# Mutating an antibody Fv against an Actinomycetes galectin

Target galectin: MNEYFYFEVGQYERHLVEYHYDRMWGRVRITVDHHPVVQSSLLLSFAMTKRFEFTVGHQERHHVIIDKTRKVLLAGFRPSTYNVYVDGRFAFAHEAV

Starting Fv, numbered sequentially along each chain: VH: DVHLQESGPGLVKPSQSLSLTCYVTGYSITSFLPLTWIRQFPGNKLEWMGYIYYNGITFYNPSLKNRISITRDTSKNQFFLKLNSVTAEDTASYYCAAQPLVNTPQGWYWGQGTTLTVSS VL: QIVLTQSPAIMSASPGEKVTLTCSASSTVNSYFLYWYQQKPGSSPKLWIYSASNLASGVPARFSGSGSGTSYSLTISSLEAEDGASYFCHQSSRVPDTFGGGTKLEIK

Backbone model:
């Protein structure tokens, strides 16, 4: 089971952010314009919320935070909730299915 | 630990090109961080010269756009500055630097700098 | 291009005094990408404050940073002799990156 969502960042310089999570293997991959900026394994993670941070943009820069919240402490195969922040402001939430 | 070090000729004659090398250790230049050149003039003014990004894309200070080239050699883990048609106004200390993907207390990584003089 | 203005260019103060250095931007800067550097003669600039208000490693607690938008400051709560240096602000929120002209802080 994979979790996937995407969004754009930037007002004058637009970039595509894609989030991938492989629930089977606990692998996170985040790309900006198809280039990986985060690759992480959560297979042995016990945290209720995992935070991913990165910079987006070449000439117009933005700070992006994606918070992944688990339904339970050891929720490797269960859908997650996501809160996305851009430049410290809440942008949207995504409920995985 | 990330370490950057500049190397260059020290002296260049007017109208020639200057070429500098940045040697990077403790970090792969194909990773996520943009790499940059910054110079500091006599009188301490700092000027950002340009970036080269992990995907090879470059952006230059408009004041230098027609004269500057930043390139890299990923097999040597080095990146380079070329500045054409130099004048005395290009006399400065030149630094290579790397920007972190996220800000940390260790921050931006700067080389030690190398002084370049343009003189007849 | 975002112009950063630091005033005054030279400031003198005595140990124990509170010192505030300012950095004004010609347009809004994303404070996450606002940096301060300390530079002593013969050395490269050293990161001092990042994201407008966070201290870099090894920076004494007497230093603080604040500001948002177009107005930023670096404050030394009680000046020490070792704080004599040039201080530069730097924005990296929009290319071209720009630096302030610096403030040279001289210890009496």
């Amino acid at each position: 089971m994979n979790e996937y969502f995407y969004f754009e960042v930037g007002q004058y310089e637009r970039h595509l952010v894609e989030y991938h999570y492989d629930r089977m293997w606990g692998r996170v991959r985040i790309t900006v314009d198809h280039h990986p900026v985060v690759q992480s394994s959560l297979l042995l993670s016990f945290a209720m919320t995992k935070r991913f941070e990165f910079t987006v943009g070449h000439q117009e820069r933005h700070h992006v935070i994606i918070d992944k919240t688990r339904k339970v402490l050891l929720a490797g195969f269960r859908p997650s909730t996501y809160n996305v922040y851009v430049d410290g402001r809440f942008a949207f939430a995504h409920e995985a299915v | 630990d990330v370490h950057l070090q500049e190397s260059g000729p020290g002296l260049v004659k007017p109208s020639q090109s200057l070429s500098l090398t940045c040697y990077v250790t403790g970090y792969s230049i194909t990773s996520f961080l943009p790499l940059t050149w910054i110079r500091q003039f006599p009188g301490n003014k700092l000027e950002w010269m340009g970036y080269i990004y992990y995907n090879g894309i470059t952006f230059y200070n408009p004041s230098l756009k027609n004269r500057i080239s930043i390139t890299r050699d990923t097999s040597k883990n080095q990146f380079f500055l070329k500045l054409n048609s130099v004048t005395a106004e290009d006399t400065a200390s030149y630094y290579c630097a790397a920007q972190p993907l996220v800000n940390t207390p260790q921050g931006w990584y700067w080389g030690q700098g190398t002084t370049l003089t343009v003189s007849s | 291009q975002i112009v950063l203005t630091q005033s005054p260019a030279i400031m003198s103060a005595s140990p124990g005094e509170k010192v505030t250095l300012t950095c004004s931007a010609s347009s809004t800067v994303n404070s996450y990408f606002l940096y301060w550097y300390q530079q002593k003669p013969g050395s490269s600039p050293k990161l001092w404050i990042y994201s407008a208000s966070n201290l870099a490693s090894g920076v004494p607690a007497r230093f603080s940073g604040s500001g948002s938008g177009t107005s930023y400051s670096l404050t030394i709560s009680s000046l020490e002799a070792e704080d004599g240096a040039s201080y530069f602000c730097h924005q990296s929120s929009r290319v071209p990156d720009t630096f302030g002209g610096g403030t040279k802080l001289e210890i009496k």

All structures and binding changes described here were predicted by computation, not measured.

## Step 1

Heavy F59Y, heavy L101T and light S92T together were predicted to strengthen binding, and the variant became the template. In CDR-H2, heavy Y59 still packed against target H58 and Q59 and added a hydrogen bond to H58. Heavy T101 only grazed target T55, while light T92 kept just its backbone bond to target R61. The new bond may have helped, but no mutation was isolated.

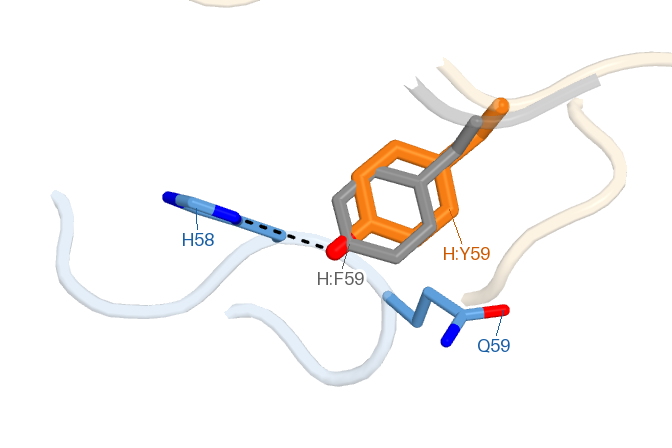
Heavy F59Y beside target H58 and Q59, with the old side chain gray, the new one orange and target residues blue. The close-ups each come from a single predicted structure, whose polar contacts are dashed; some don't hold up in repeat predictions, and the text doesn't count them.

## Step 2

Heavy Y59N with heavy T101V was expected to reduce affinity sharply, so the template stood. The complex could not be modelled reliably, leaving no contacts to interpret. Asparagine may have been too small and polar to cover target H58 and Q59, although the valine could also have contributed.

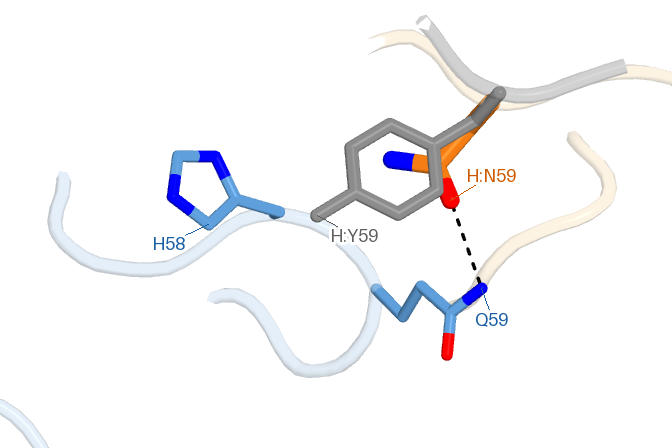
Heavy Y59N near target H58 and Q59.

## Step 3

Light Y32F and T92G left predicted binding essentially unchanged and were not kept. In CDR-L1, light F32 packed against target D87 and G88 as well as H63. Light G92 preserved the backbone bond to target R61, which requires no side chain.

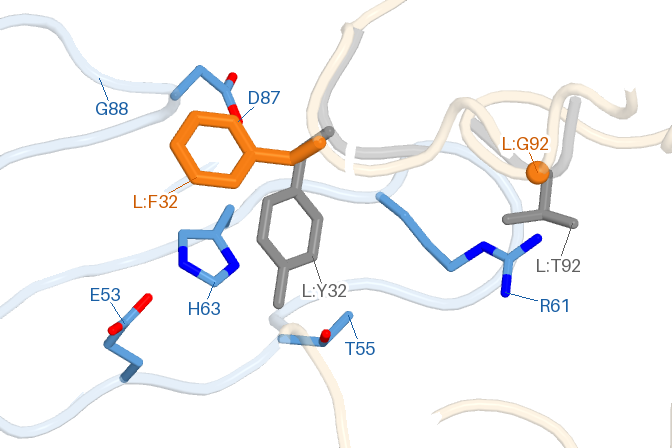
Light Y32F and T92G with target E53, T55, R61, H63, D87 and G88.

## Step 4

Heavy Y53F made little difference to expected affinity, and tyrosine stayed. This CDR-H2 residue lost its hydrogen bonds to target R61 and the H58 backbone but still packed on H58, suggesting that its hydroxyl was dispensable.

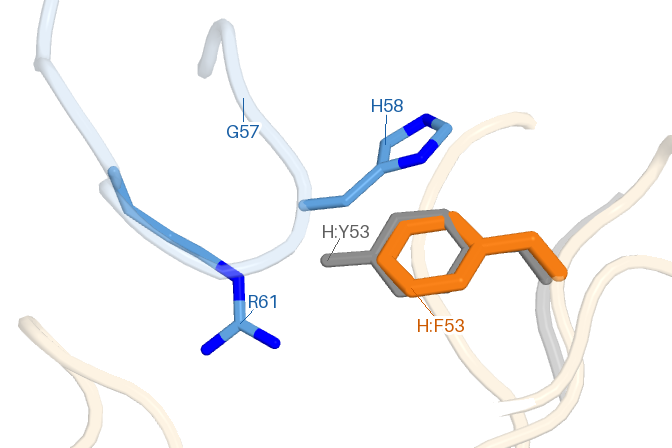
Heavy Y53F near target G57, H58 and R61.

## Step 5

Heavy P34D and N55D were predicted to strengthen binding, and both entered the template. Where proline in CDR-H1 had hardly reached target R61, heavy D34 formed a salt bridge, pairing a carboxylate with the positive arginine. Heavy D55 turned a marginal contact with target H58 into a hydrogen bond, and heavy T101 gained a backbone bond to target T55. These gains apparently outweighed the bonds to R61 lost by heavy Y53 and light T92.

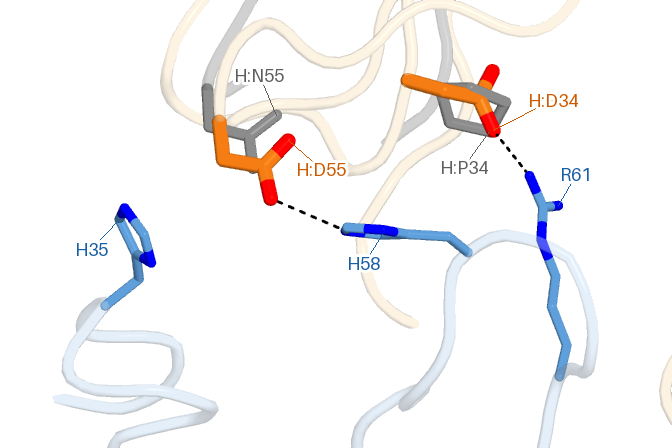
Heavy N55D and P34D with target H35, H58 and R61.

## Step 6

Combining heavy Y53S with light F33L was predicted to weaken binding, and the pair was discarded. Heavy S53 touched target H58 but lost both packing and a hydrogen bond to G57. Light F33 in CDR-L1 had spanned target T55, R61, H62 and H63, whereas leucine reached only R61. Losing either ring could have been responsible.

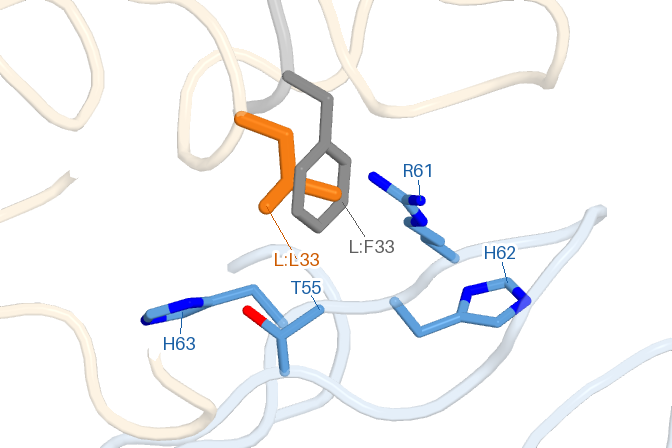
Light F33L against target T55, R61, H62 and H63.

## Step 7

With heavy Y51T, expected affinity stayed about level, and the template was retained. Tyrosine had hydrogen-bonded to target R61 and the H58 backbone, while threonine made no consistent contact. New packing of heavy F32 and Y54 on target V37 may have compensated.

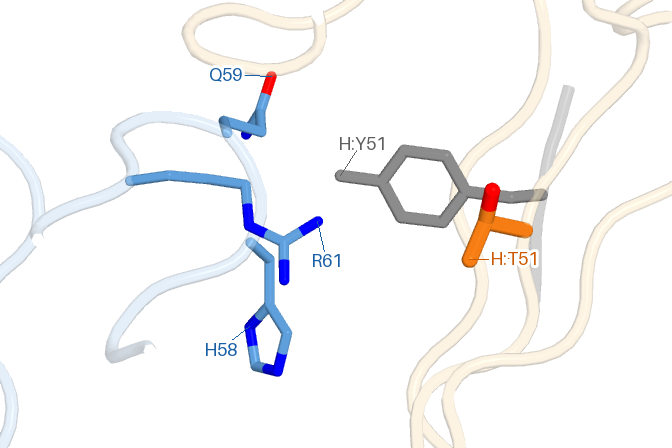
Heavy Y51T near target H58, Q59 and R61.

## Step 8

Light F33H was expected to reduce affinity and was set aside. Histidine still packed on target R61, H62 and H63, and exchanged packing on T55 for a hydrogen bond. Together with the leucine variant, this suggested that the site preferred a broad, nonpolar ring.

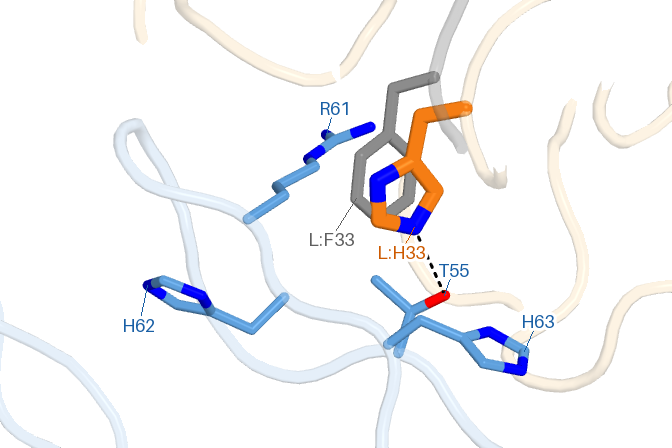
Light F33H against target T55, R61, H62 and H63.

## Step 9

Heavy N103G was predicted to strengthen binding substantially and was carried forward. The CDR-H3 asparagine had made no stable contact, but glycine formed a backbone-to-backbone hydrogen bond with target E53. Heavy T101 also gained packing on target T55, and heavy F32 on target P36 and V37. Glycine's small size and conformational freedom probably let the loop settle against the target strand.

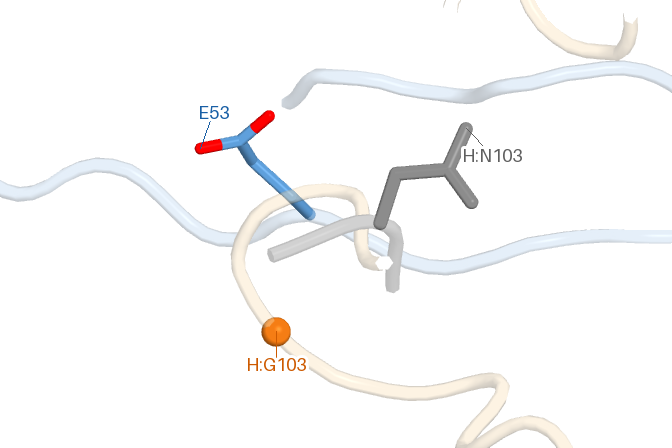
Heavy N103G beside target E53, with the old binder laid onto the new pose.

## Step 10

A large drop in affinity was expected from heavy D34Q with light Y32H and F33L, and none was adopted. No trustworthy pose emerged. The mutations removed the charge facing target R61 and altered both light-chain rings lying on target H63, but their effects could not be separated.

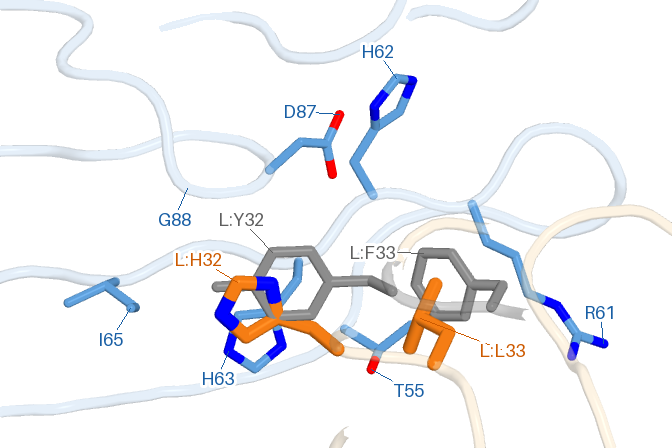
Light F33L and Y32H near target T55, R61, H62, H63, I65, D87 and G88.

## Step 11

Heavy Y53I and G103P were predicted to weaken binding greatly, leaving the template in place. Heavy I53 packed on target H58 without the former hydrogen bond. Heavy P103 touched target H63, but the backbone bond to target E53 disappeared. Proline is rigid and has no amide hydrogen, making it a plausible, though unisolated, cause.

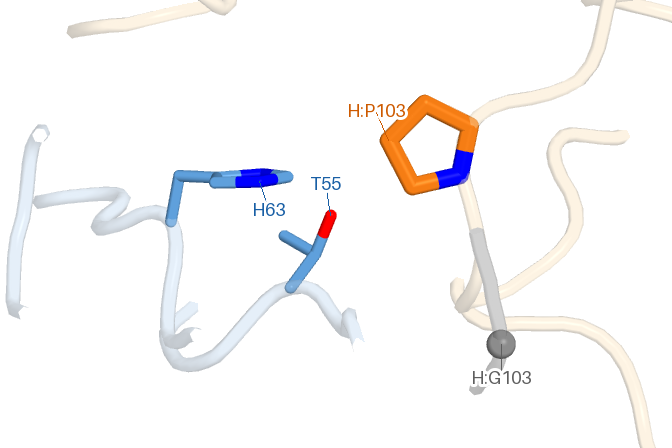
Heavy G103P with target T55 and H63, the old binder laid onto the new pose.

## Step 12

Light F33L alone was expected to reduce affinity markedly, so phenylalanine remained. Leucine again reached only target R61, abandoning T55, H62 and H63, and light N30 and T92 lost their bonds to R61. The flat ring thus seemed both to cover this patch and to support its neighbors.

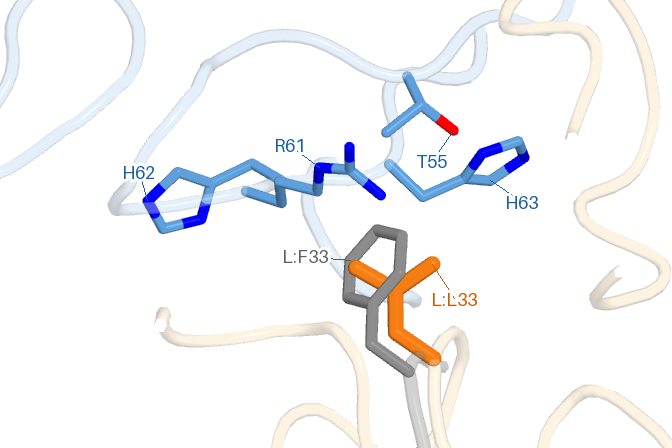
Light F33L beside target T55, R61, H62 and H63.

## Step 13

Predicted binding held roughly steady under heavy D55N and T101L, which were not retained. Heavy N55 still hydrogen-bonded to target H58, and heavy L101 kept both the backbone bond and the packing on target T55. The charge at heavy 55 therefore appeared unnecessary, pointing indirectly to heavy D34 as the likelier contributor in step 5.

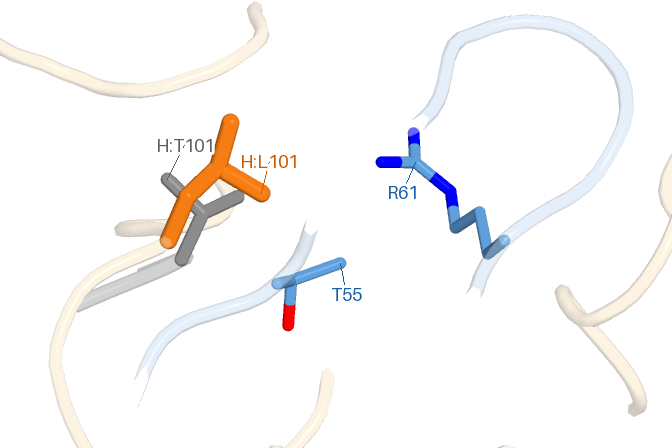
Heavy T101L near target T55 and R61.

## Step 14

Heavy Y53W, light Y32E and light V95S were together predicted to weaken binding, and the template stood. Heavy W53 packed on target G57 and H58 but lost its hydrogen bond, while light S95 maintained the contacts with target Q59. Light E32 hydrogen-bonded to target H63, yet left G88 and placed a negative charge beside D87. Repulsion there was one possible explanation.

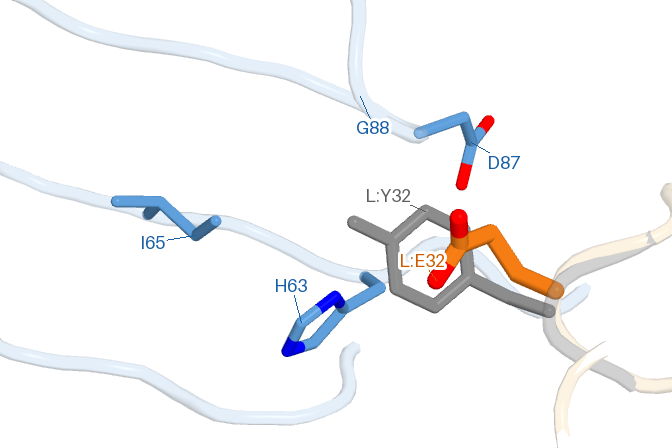
Light Y32E with target H63, I65, D87 and G88.

## Step 15

Light S93V was expected to reduce affinity and was dropped. Its backbone bond to target R61 survived, although light N30 lost its own bond to that residue's backbone. The branched valine may have disturbed the local fit of CDR-L3, but the contacts explained little.

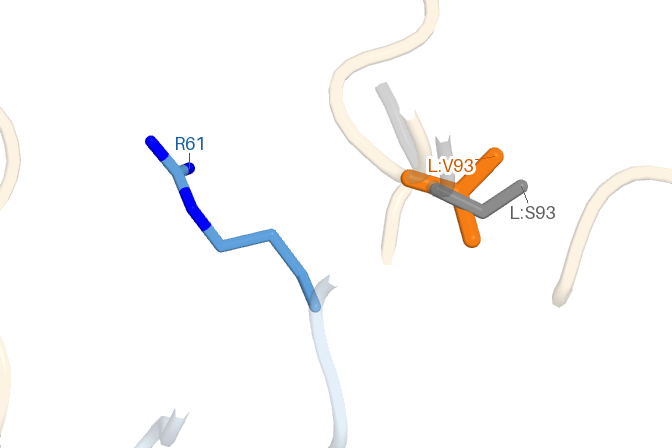
Light S93V beside target R61.

## Step 16

Heavy Y53F, heavy Y59L and light T92G had no appreciable effect on predicted binding, and the template was kept. Heavy F53 still packed on target H58, and heavy L59 on target H58 and Q59, while light G92 only brushed target R61. Nonpolar packing seemed sufficient on this target loop.

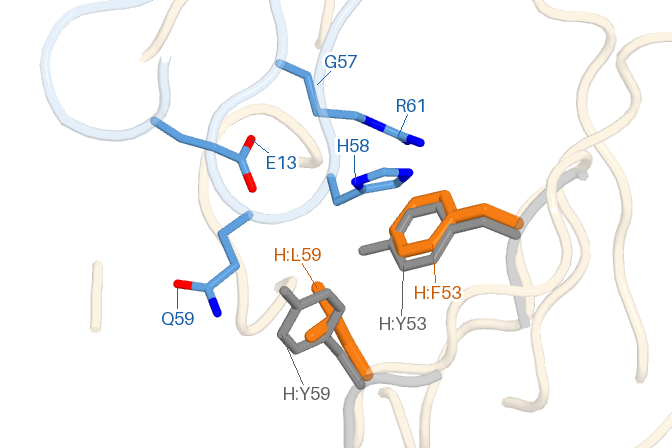
Heavy Y53F and Y59L with target E13, G57, H58, Q59 and R61.

## Step 17

Heavy G103K was predicted to weaken binding severely and was not adopted. Lysine formed a salt bridge with target E53, but the backbone bond was lost, as was packing by heavy F32 on target P36 and V37 and by heavy T101 on target T55. As with asparagine and proline, a side chain here apparently prevented the loop's close fit.

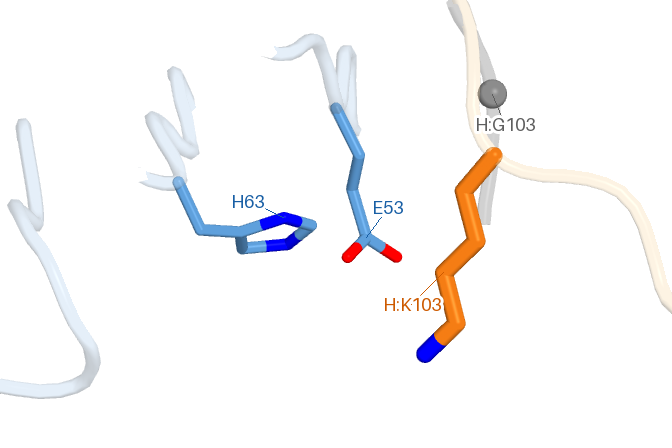
Heavy G103K near target E53 and H63.

## The final design and the target's preferences

The best design was the template from step 9, carrying heavy P34D, N55D, F59Y, L101T and N103G and light S92T. It was modelled confidently and predicted to bind far more strongly than the starting Fv.

Final sequence: VH: DVHLQESGPGLVKPSQSLSLTCYVTGYSITSFLDLTWIRQFPGNKLEWMGYIYYDGITYYNPSLKNRISITRDTSKNQFFLKLNSVTAEDTASYYCAAQPTVGTPQGWYWGQGTTLTVSS VL: QIVLTQSPAIMSASPGEKVTLTCSASSTVNSYFLYWYQQKPGSSPKLWIYSASNLASGVPARFSGSGSGTSYSLTISSLEAEDGASYFCHQTSRVPDTFGGGTKLEIK

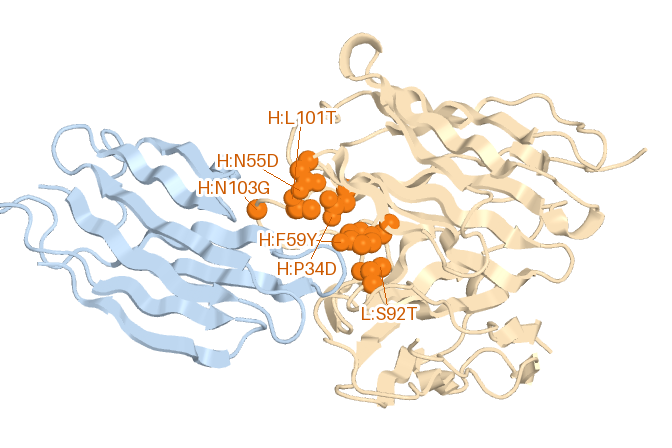
The final complex, with the target pale blue, the binder pale orange and side chains that differ from the start as orange spheres.

The predictions most clearly favored glycine at heavy 103, bonding backbone to backbone with target E53, and phenylalanine at light 33, covering target T55, R61, H62 and H63. They preferred serine to valine at light 93 and, on evidence from combined mutations, aspartate at heavy 34 opposite target R61.

Around target H58 and Q59, tyrosine or phenylalanine served at heavy 53, and tyrosine or leucine at heavy 59. Either aromatic also suited light 32 against target H63, while heavy 51, 55 and 101 and light 92 tolerated some change.

The predictions argued against larger residues at heavy 103, leucine or histidine at light 33 and, less certainly, an acid beside target D87. A new salt bridge or hydrogen bond did not repay the loss of close backbone fit or broad nonpolar packing.